Editing an antibody Fv against a bacterial DUF5615 protein

The target is a DUF5615 domain-containing protein from bacteria: MFKHKILADENIDYLIIKRLKQAGFDVISIAEEYRSISDKEILEISLQFNAVLLTEDSDFGEWIFSHRKKAVSVIFLRYNKTDINSIIDTLISVLKKYEASLINKFIVITTKKIRIRDIP

The starting antibody Fv, with its heavy and light chains each numbered sequentially: VH: QVQLQESGPGLVKPSETLSLTCTVSGFSLRGYPWHWVRQAPGKGLEWLGVILSSGSTDYNTPFTSRLTISVDTSKNQFSLKLSSVTAADTAVYYCARSYLSVIDHWGQGTLVTVSS VL: EIVLTQSPDFQSVTPKEKVTITCRASQSVDDFLHWYQQKPDQSPKLLIKHASELESGIPSRFSGSGSGTDFTLTINSLEAEDAATYYCQQNRIMPFTFGQGTKLEIK

Computed backbone of the complex, before any changes:
């Protein structure tokens, strides 16, 4: 079982959070647990907990990559809202299959493919 | 204004469980992490762990087998249980809040003595 | 675990003098280093966050500097009310850790 906490940013659909918790993952919801925090502060929290940051925000993902935040672990989801059940199934499969290999990586997940990259 | 107040027995026998509750007033538990920190007499501060309103926790390494932090959002309280105590667990226990990752509010502290 | 070592352990100081307290981390904590003041029989009070950011309501005679492994708390023109124990604390990664403390007394 994936042992790290998953930190879901404010833009992650609640159904995704619910399904991850039902599957036994330890999920911290930014929307539930923190008030009015910036993207930089979200990164601080992810480092403190040694967590994997889950986001849909392309600007945030680009900021992490361009600023070479090598200690950060990020899963970026790209999907259409009509595909939410499919993206959830894919996300759960990735977490179970790759486990610790996801740490310190920038990962893009779509309904069709998974890209795993080192942050340069 | 946020206020935190520790409560619980001030005397605990060796090998028993130390149990404390922090009551939060003037603010909701939701939206902030909540911490326990202790200070043995004449000694420095020692971080014990943190809990989020969802129940998610993280504990300082030496305490992972003995420490349980829990939350009751309906009572706006969070609690500490430390099992199998010894004289080394005698300390003032503080509950605290963090905001934007920094601990910014502390309770008054309560002395717990472990003695026969 | 990140160990924070403060210097000095104890200092006796004349009012209105400048006081410098240092904190050294066993590994880099970037600017995730904070300073607390604890007066006798009181709870700790946040003074400085993120190495150099003065907390609201704290007198401007307090300042902080440093990054990485070496940090300094400075009190310009010490007041009698500043007699206390001062702690540095890191929150770069859990477990959060504190320095051993620096006790200031007023002559």

All structures and binding outcomes here are computed predictions, not measurements.

Variant 1. If heavy Leu100Ile is introduced, the predicted verdict for binding is a large improvement over the starting design. Heavy Leu100, in CDR-H3, rests against target Glu41. Isoleucine keeps that contact and also reaches target Ile45, while light Arg92 settles against target Leu47. Leucine and isoleucine are the same size, but isoleucine branches closer to the backbone, so the gain probably comes from a shape that better fits this nonpolar spot. The edit is kept, and this variant becomes the parent, the design on which further edits are made and judged.

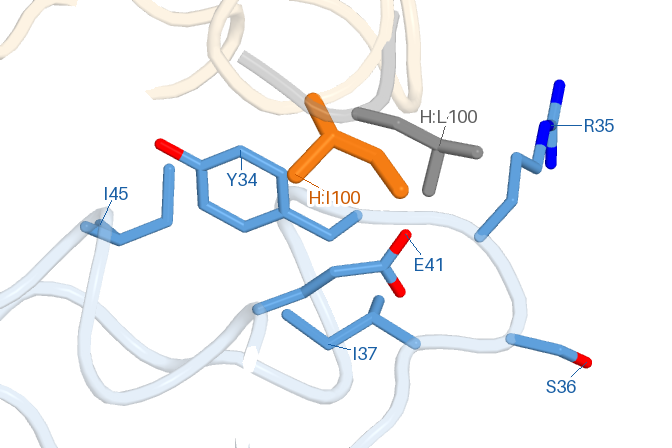
Heavy Leu100Ile near target Ile37, Glu41 and Ile45, with the old side chain in gray, the new one in orange and target residues in blue. In every panel, a dashed line is a polar contact in that particular model; the text follows the consensus of the predictions, so the two can differ.

Variant 2. The heavy Ile100Asn variant looks, in the prediction, like a worse binder than the parent. Asparagine still lies against target Glu41 but no longer meets Ile45. Its polar amide is a poor partner for a hydrocarbon side chain, which may explain the drop. Elsewhere, heavy Val50 gains contact with target Phe49 and heavy Ser56 forms a hydrogen bond to target Asp26, without making up the difference. Isoleucine stays.

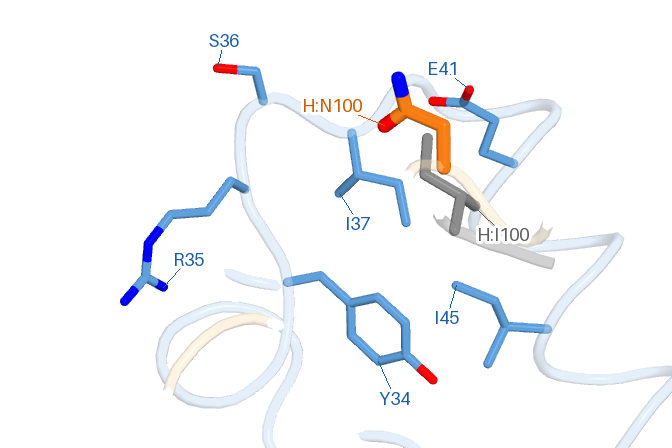
Heavy Ile100Asn, shown with target Ile37, Glu41 and Ile45.

Variant 3. It seems from the modelling that the heavy Tyr32Leu variant binds the target less strongly than the parent. This CDR-H1 tyrosine only grazes target Glu33 and Arg35 in the parent, whereas the leucine makes a backbone-to-backbone hydrogen bond with Glu33. Heavy Ser56 also bonds to target Asp26. These contacts do not explain the loss, though the aromatic ring may help support its own loop. The parent keeps its tyrosine.

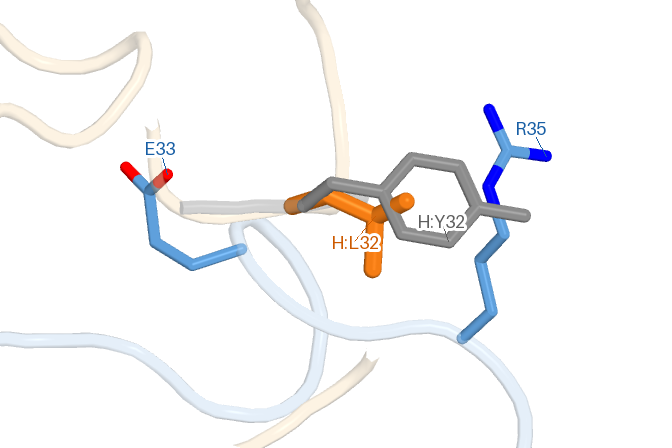
Heavy Tyr32Leu beside target Glu33 and Arg35.

Variant 4. Once light Arg92His is made, the binder is expected to grip the target far more loosely than the parent does. Light Arg92, in CDR-L3, leans on target Leu47 and shares a backbone hydrogen bond with target Gln48. With histidine, the antibody cannot be placed reliably on the target, so there are no new contacts to read. Perhaps a short, rigid ring cannot stand in for arginine's long, flexible chain. The edit is dropped.

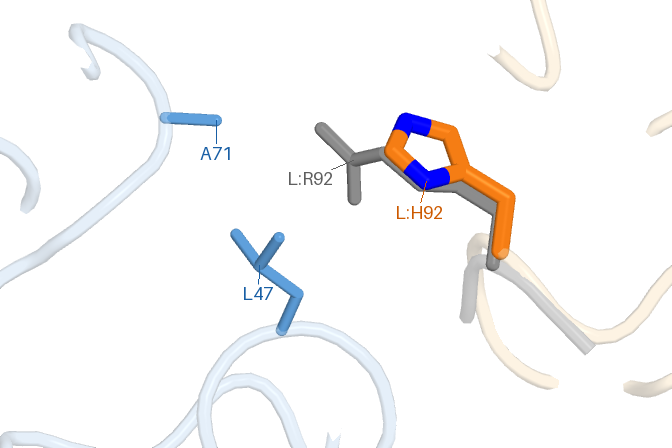
Light Arg92His with target Leu47 and Ala71.

Variant 5. If heavy Ser56Ala/Ile100Trp is introduced, the computed verdict is a large impairment of binding. In the parent, heavy Ser56 in CDR-H2 hydrogen-bonds to target Lys5, and heavy Ile100 sits against target Glu41 and Ile45. The variant yields no trustworthy model of the complex. Alanine removes a hydroxyl group, and tryptophan may be too bulky for the space isoleucine fills, but their effects cannot be separated. Neither is kept.

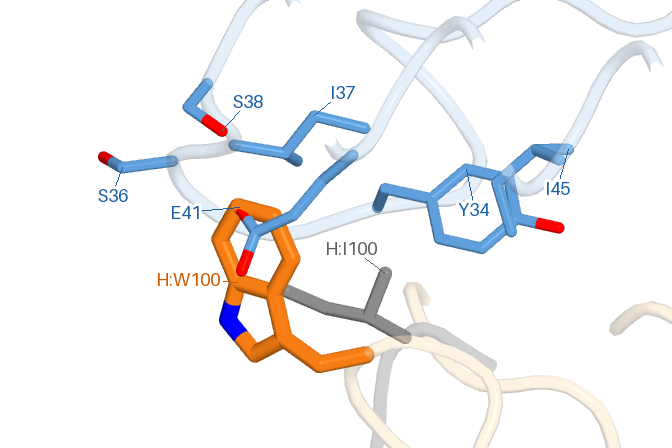
Heavy Ile100Trp, with the variant overlaid on the parent's pose, near target Tyr34, Ile37, Glu41 and Ile45.

Variant 6. The heavy Arg30Trp/light Arg92His variant looks like a far worse predicted binder than the parent. Heavy Arg30, in CDR-H1, only brushes target Arg35, while light Arg92 engages target Leu47 and Gln48. Where their replacements would sit is uncertain, because no dependable binding arrangement emerges. The histidine edit was very damaging alone and could account for this result, so little can be said about the tryptophan. Both arginines remain.

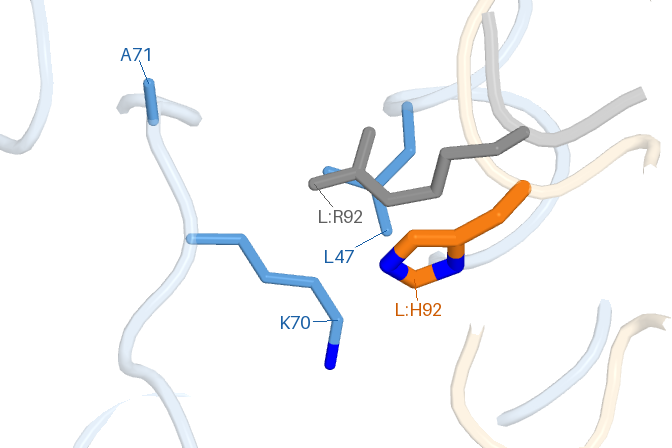
Light Arg92His near target Leu47, Lys70 and Ala71.

Variant 7. The heavy Gly31Ala variant seems, by computation, to bind much less strongly than the parent. This CDR-H1 glycine makes only glancing contact with target Glu33, Tyr34 and Arg35, yet adding a methyl group leaves the antibody's position on the target unresolved. Glycine allows backbone shapes that alanine disfavors, so the loop may rely on one of them. The contacts alone do not account for so large an effect, and the edit is set aside.

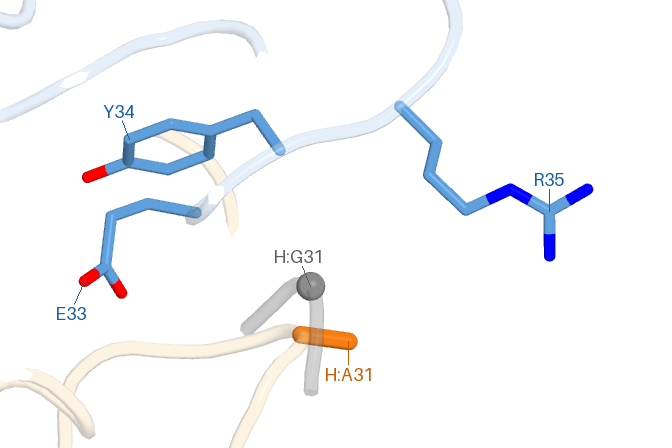
Heavy Gly31Ala alongside target Glu33, Tyr34 and Arg35.

Variant 8. Once light Asn91Ile/Phe96Tyr is made, the predicted grip is far looser than the parent's. Both CDR-L3 residues meet target Gln48 in the parent, Asn91 through a backbone hydrogen bond and packing, and Phe96 through packing alone. The variant's contacts cannot be assigned with confidence. A branched, nonpolar side chain at 91 or an extra hydroxyl at 96 could upset the fit around that glutamine, and either or both may be responsible. The parent is unchanged.

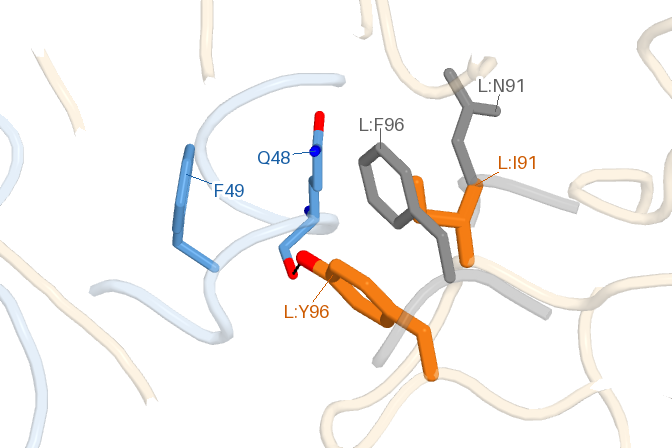
Light Asn91Ile/Phe96Tyr with target Gln48 and Phe49.

Variant 9. If heavy Gly31Asp is introduced, the prediction is a severe impairment of binding. The glycine's faint contact with target Glu33, Tyr34 and Arg35 gives way to a complex too uncertain to interpret. Aspartate might pair with Arg35, but it also brings negative charge close to Glu33. That repulsion, or a change in the loop's preferred shape, could be the cause. Glycine stays.

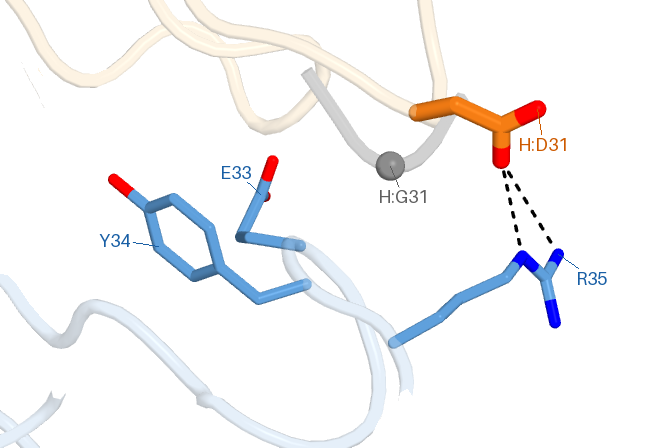
Heavy Gly31Asp next to target Glu33, Tyr34 and Arg35.

Variant 10. As modelled, the heavy Arg30Trp/Ser101Arg variant looks like a much worse binder than the parent. Heavy Arg30 skims target Arg35, and heavy Ser101 in CDR-H3 hydrogen-bonds to target Glu44. After the edits, no reliable placement is found. Arginine complements glutamate in charge, but it may be too long for a site where serine already reaches its partner. The tryptophan could also be at fault, and both edits are discarded.

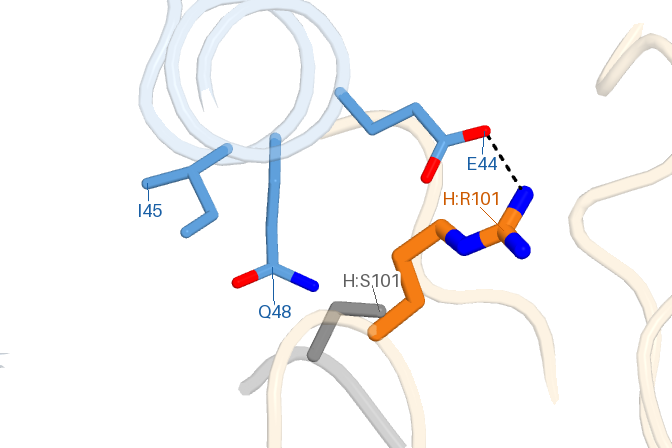
Heavy Ser101Arg near target Glu44, Ile45 and Gln48.

Variant 11. It seems from the prediction that the light Phe32Lys variant binds more strongly than the parent. The CDR-L1 phenylalanine lies against target Glu44 and Leu47. Lysine gives up Leu47 but stays against Glu44 and adds a salt bridge to it. Around target Gln48, heavy Ser101 gains a hydrogen bond and light Met94 gains packing, while heavy Ser56 bonds to target Asp26. Heavy Ile100 loses contact with target Ile45, and light Arg92 with target Leu47, but the charge pairing and its accompanying gains appear to outweigh this. The variant becomes the parent.

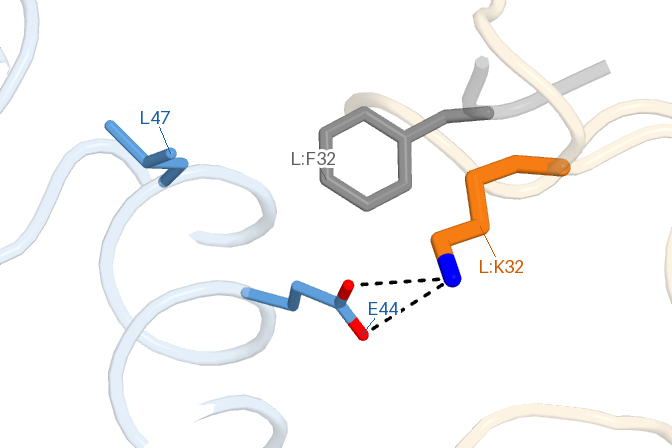
Light Phe32Lys beside target Glu44 and Leu47.

Variant 12. Once heavy Ser54Lys/light Asn91Ser is made, the binder is predicted to grip more tightly than the parent does. In CDR-H2, heavy Lys54 loses serine's side-chain hydrogen bond to target Glu33, keeps the backbone one, and lies along target Glu32 and Glu33. A positive charge plausibly suits that acidic pair, although no salt bridge appears. Light Ser91 preserves the backbone hydrogen bond to target Gln48. Elsewhere, heavy Ile100 regains target Ile45 and heavy Ser101 bonds to target Glu44, while heavy Ser56 lets go of target Lys5. Neither edit can take the credit alone, and both pass into the new parent.

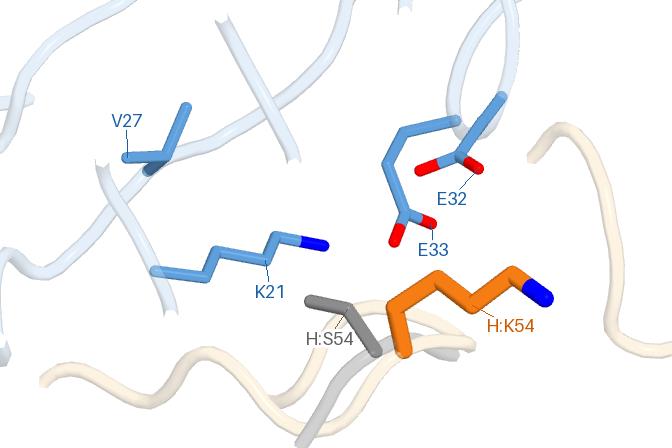
Heavy Ser54Lys with target Lys21, Val27, Glu32 and Glu33.

Variant 13. If heavy Gly31Asn is introduced, the computed verdict for binding is essentially no change. Where glycine only brushes the target from Glu32 to Arg35, asparagine rests against Arg35 and hydrogen-bonds to it. Heavy Ile100 also picks up target Glu44. So a side chain can fit here. Asparagine is uncharged and adopts glycine-like backbone shapes fairly readily, which might set it apart from aspartate and alanine, though those were tried on a different parent. The extra contacts bring no clear gain, and glycine is retained.

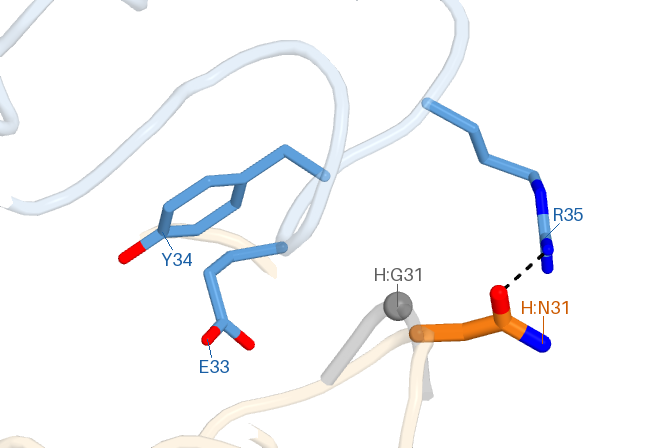
Heavy Gly31Asn near target Glu33, Tyr34 and Arg35.

Variant 14. The heavy Ile100Leu/light Lys32Phe variant looks, in the model, like a far worse binder than the parent. Both edits restore starting residues. Heavy Leu100 keeps target Glu41 but loses Ile37 and Ile45, and light Phe32 touches target Glu44 without the salt bridge. The hydrogen bond from heavy Ser101 to that glutamate also disappears. The opposite edits each helped alone, so both reversals probably contribute. Neither is carried forward.

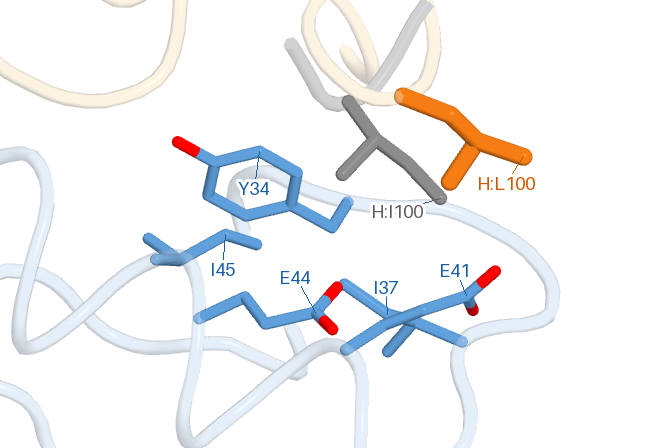
Heavy Ile100Leu among target Tyr34, Ile37, Glu41, Glu44 and Ile45.

Variant 15. The heavy Tyr99Phe/light Phe96Leu variant seems, as computed, to bind about as strongly as the parent. Heavy Tyr99 in CDR-H3 hardly reaches target Arg35 and Ser36, and phenylalanine makes no consistent contact. Light Leu96 only grazes target Gln48, where the ring had packed against it, while heavy Ser101 gains packing on target Glu44. Neither the tyrosine's hydroxyl nor the light-chain ring appears essential, although the edits could offset each other. The parent stands.

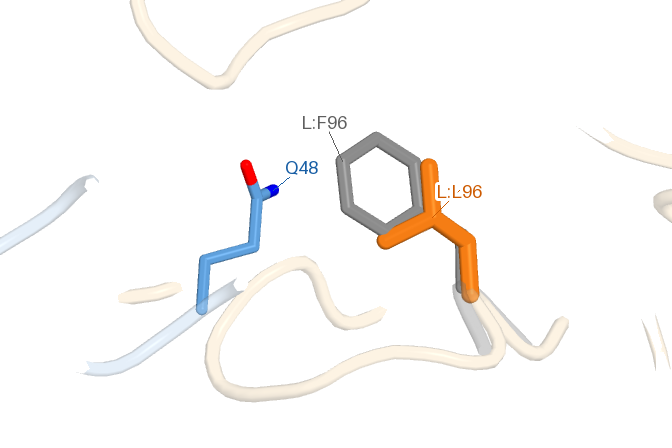
Light Phe96Leu beside target Gln48.

The best design overall is variant 12, which carries heavy Ser54Lys/Leu100Ile and light Phe32Lys/Asn91Ser. It is predicted to bind far better than the start, and its interface is modelled with confidence.

Its sequence is: VH: QVQLQESGPGLVKPSETLSLTCTVSGFSLRGYPWHWVRQAPGKGLEWLGVILSKGSTDYNTPFTSRLTISVDTSKNQFSLKLSSVTAADTAVYYCARSYISVIDHWGQGTLVTVSS VL: EIVLTQSPDFQSVTPKEKVTITCRASQSVDDKLHWYQQKPDQSPKLLIKHASELESGIPSRFSGSGSGTDFTLTINSLEAEDAATYYCQQSRIMPFTFGQGTKLEIK

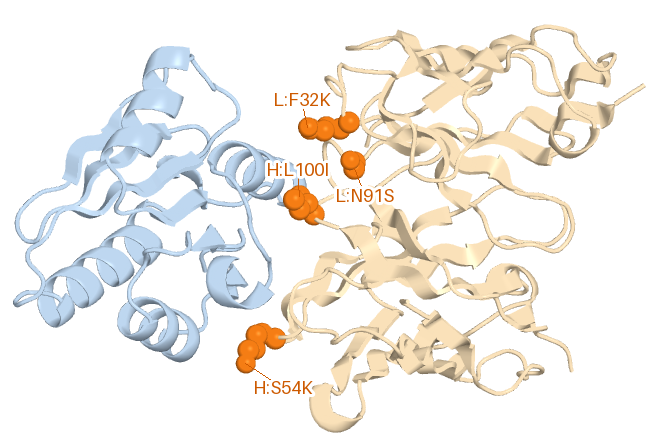
The whole final complex, with the target in pale blue, the binder in pale orange and the side chains that differ from the start as orange spheres.

What does this target want from a binder? The predictions favor a well-shaped nonpolar side chain at its hydrophobic patch and positive charge at selected spots beside its glutamates. At heavy 100, isoleucine reaches target Ile37, Glu41 and Ile45, and does better than leucine or asparagine. At light 32, lysine pairs with target Glu44, which also takes a hydrogen bond from the small heavy Ser101. Lysine at heavy 54, beside target Glu32 and Glu33, is favored together with serine at light 91, though they were only tested as a pair.

Much of the remaining interface relies on backbone hydrogen bonds. Heavy Tyr32, Ser53 and Lys54 hold target Glu33, and light Ser91 and Met94 hold target Gln48. Packing surrounds them, with heavy Pro33 on target Tyr34, heavy Leu52 on target Ile28, light Arg92 on target Leu47 and light Met94 on target Phe49.

The predictions argue against alanine or aspartate at heavy 31, where glycine or asparagine serves, and against leucine at heavy 32 and histidine at light 92. Tryptophan at heavy 30 or 100, alanine at heavy 56, arginine at heavy 101 and light Asn91Ile/Phe96Tyr are also suspect, but only on the evidence of paired edits. Residues that scarcely meet the target can still matter greatly, and an added contact does not always improve predicted binding.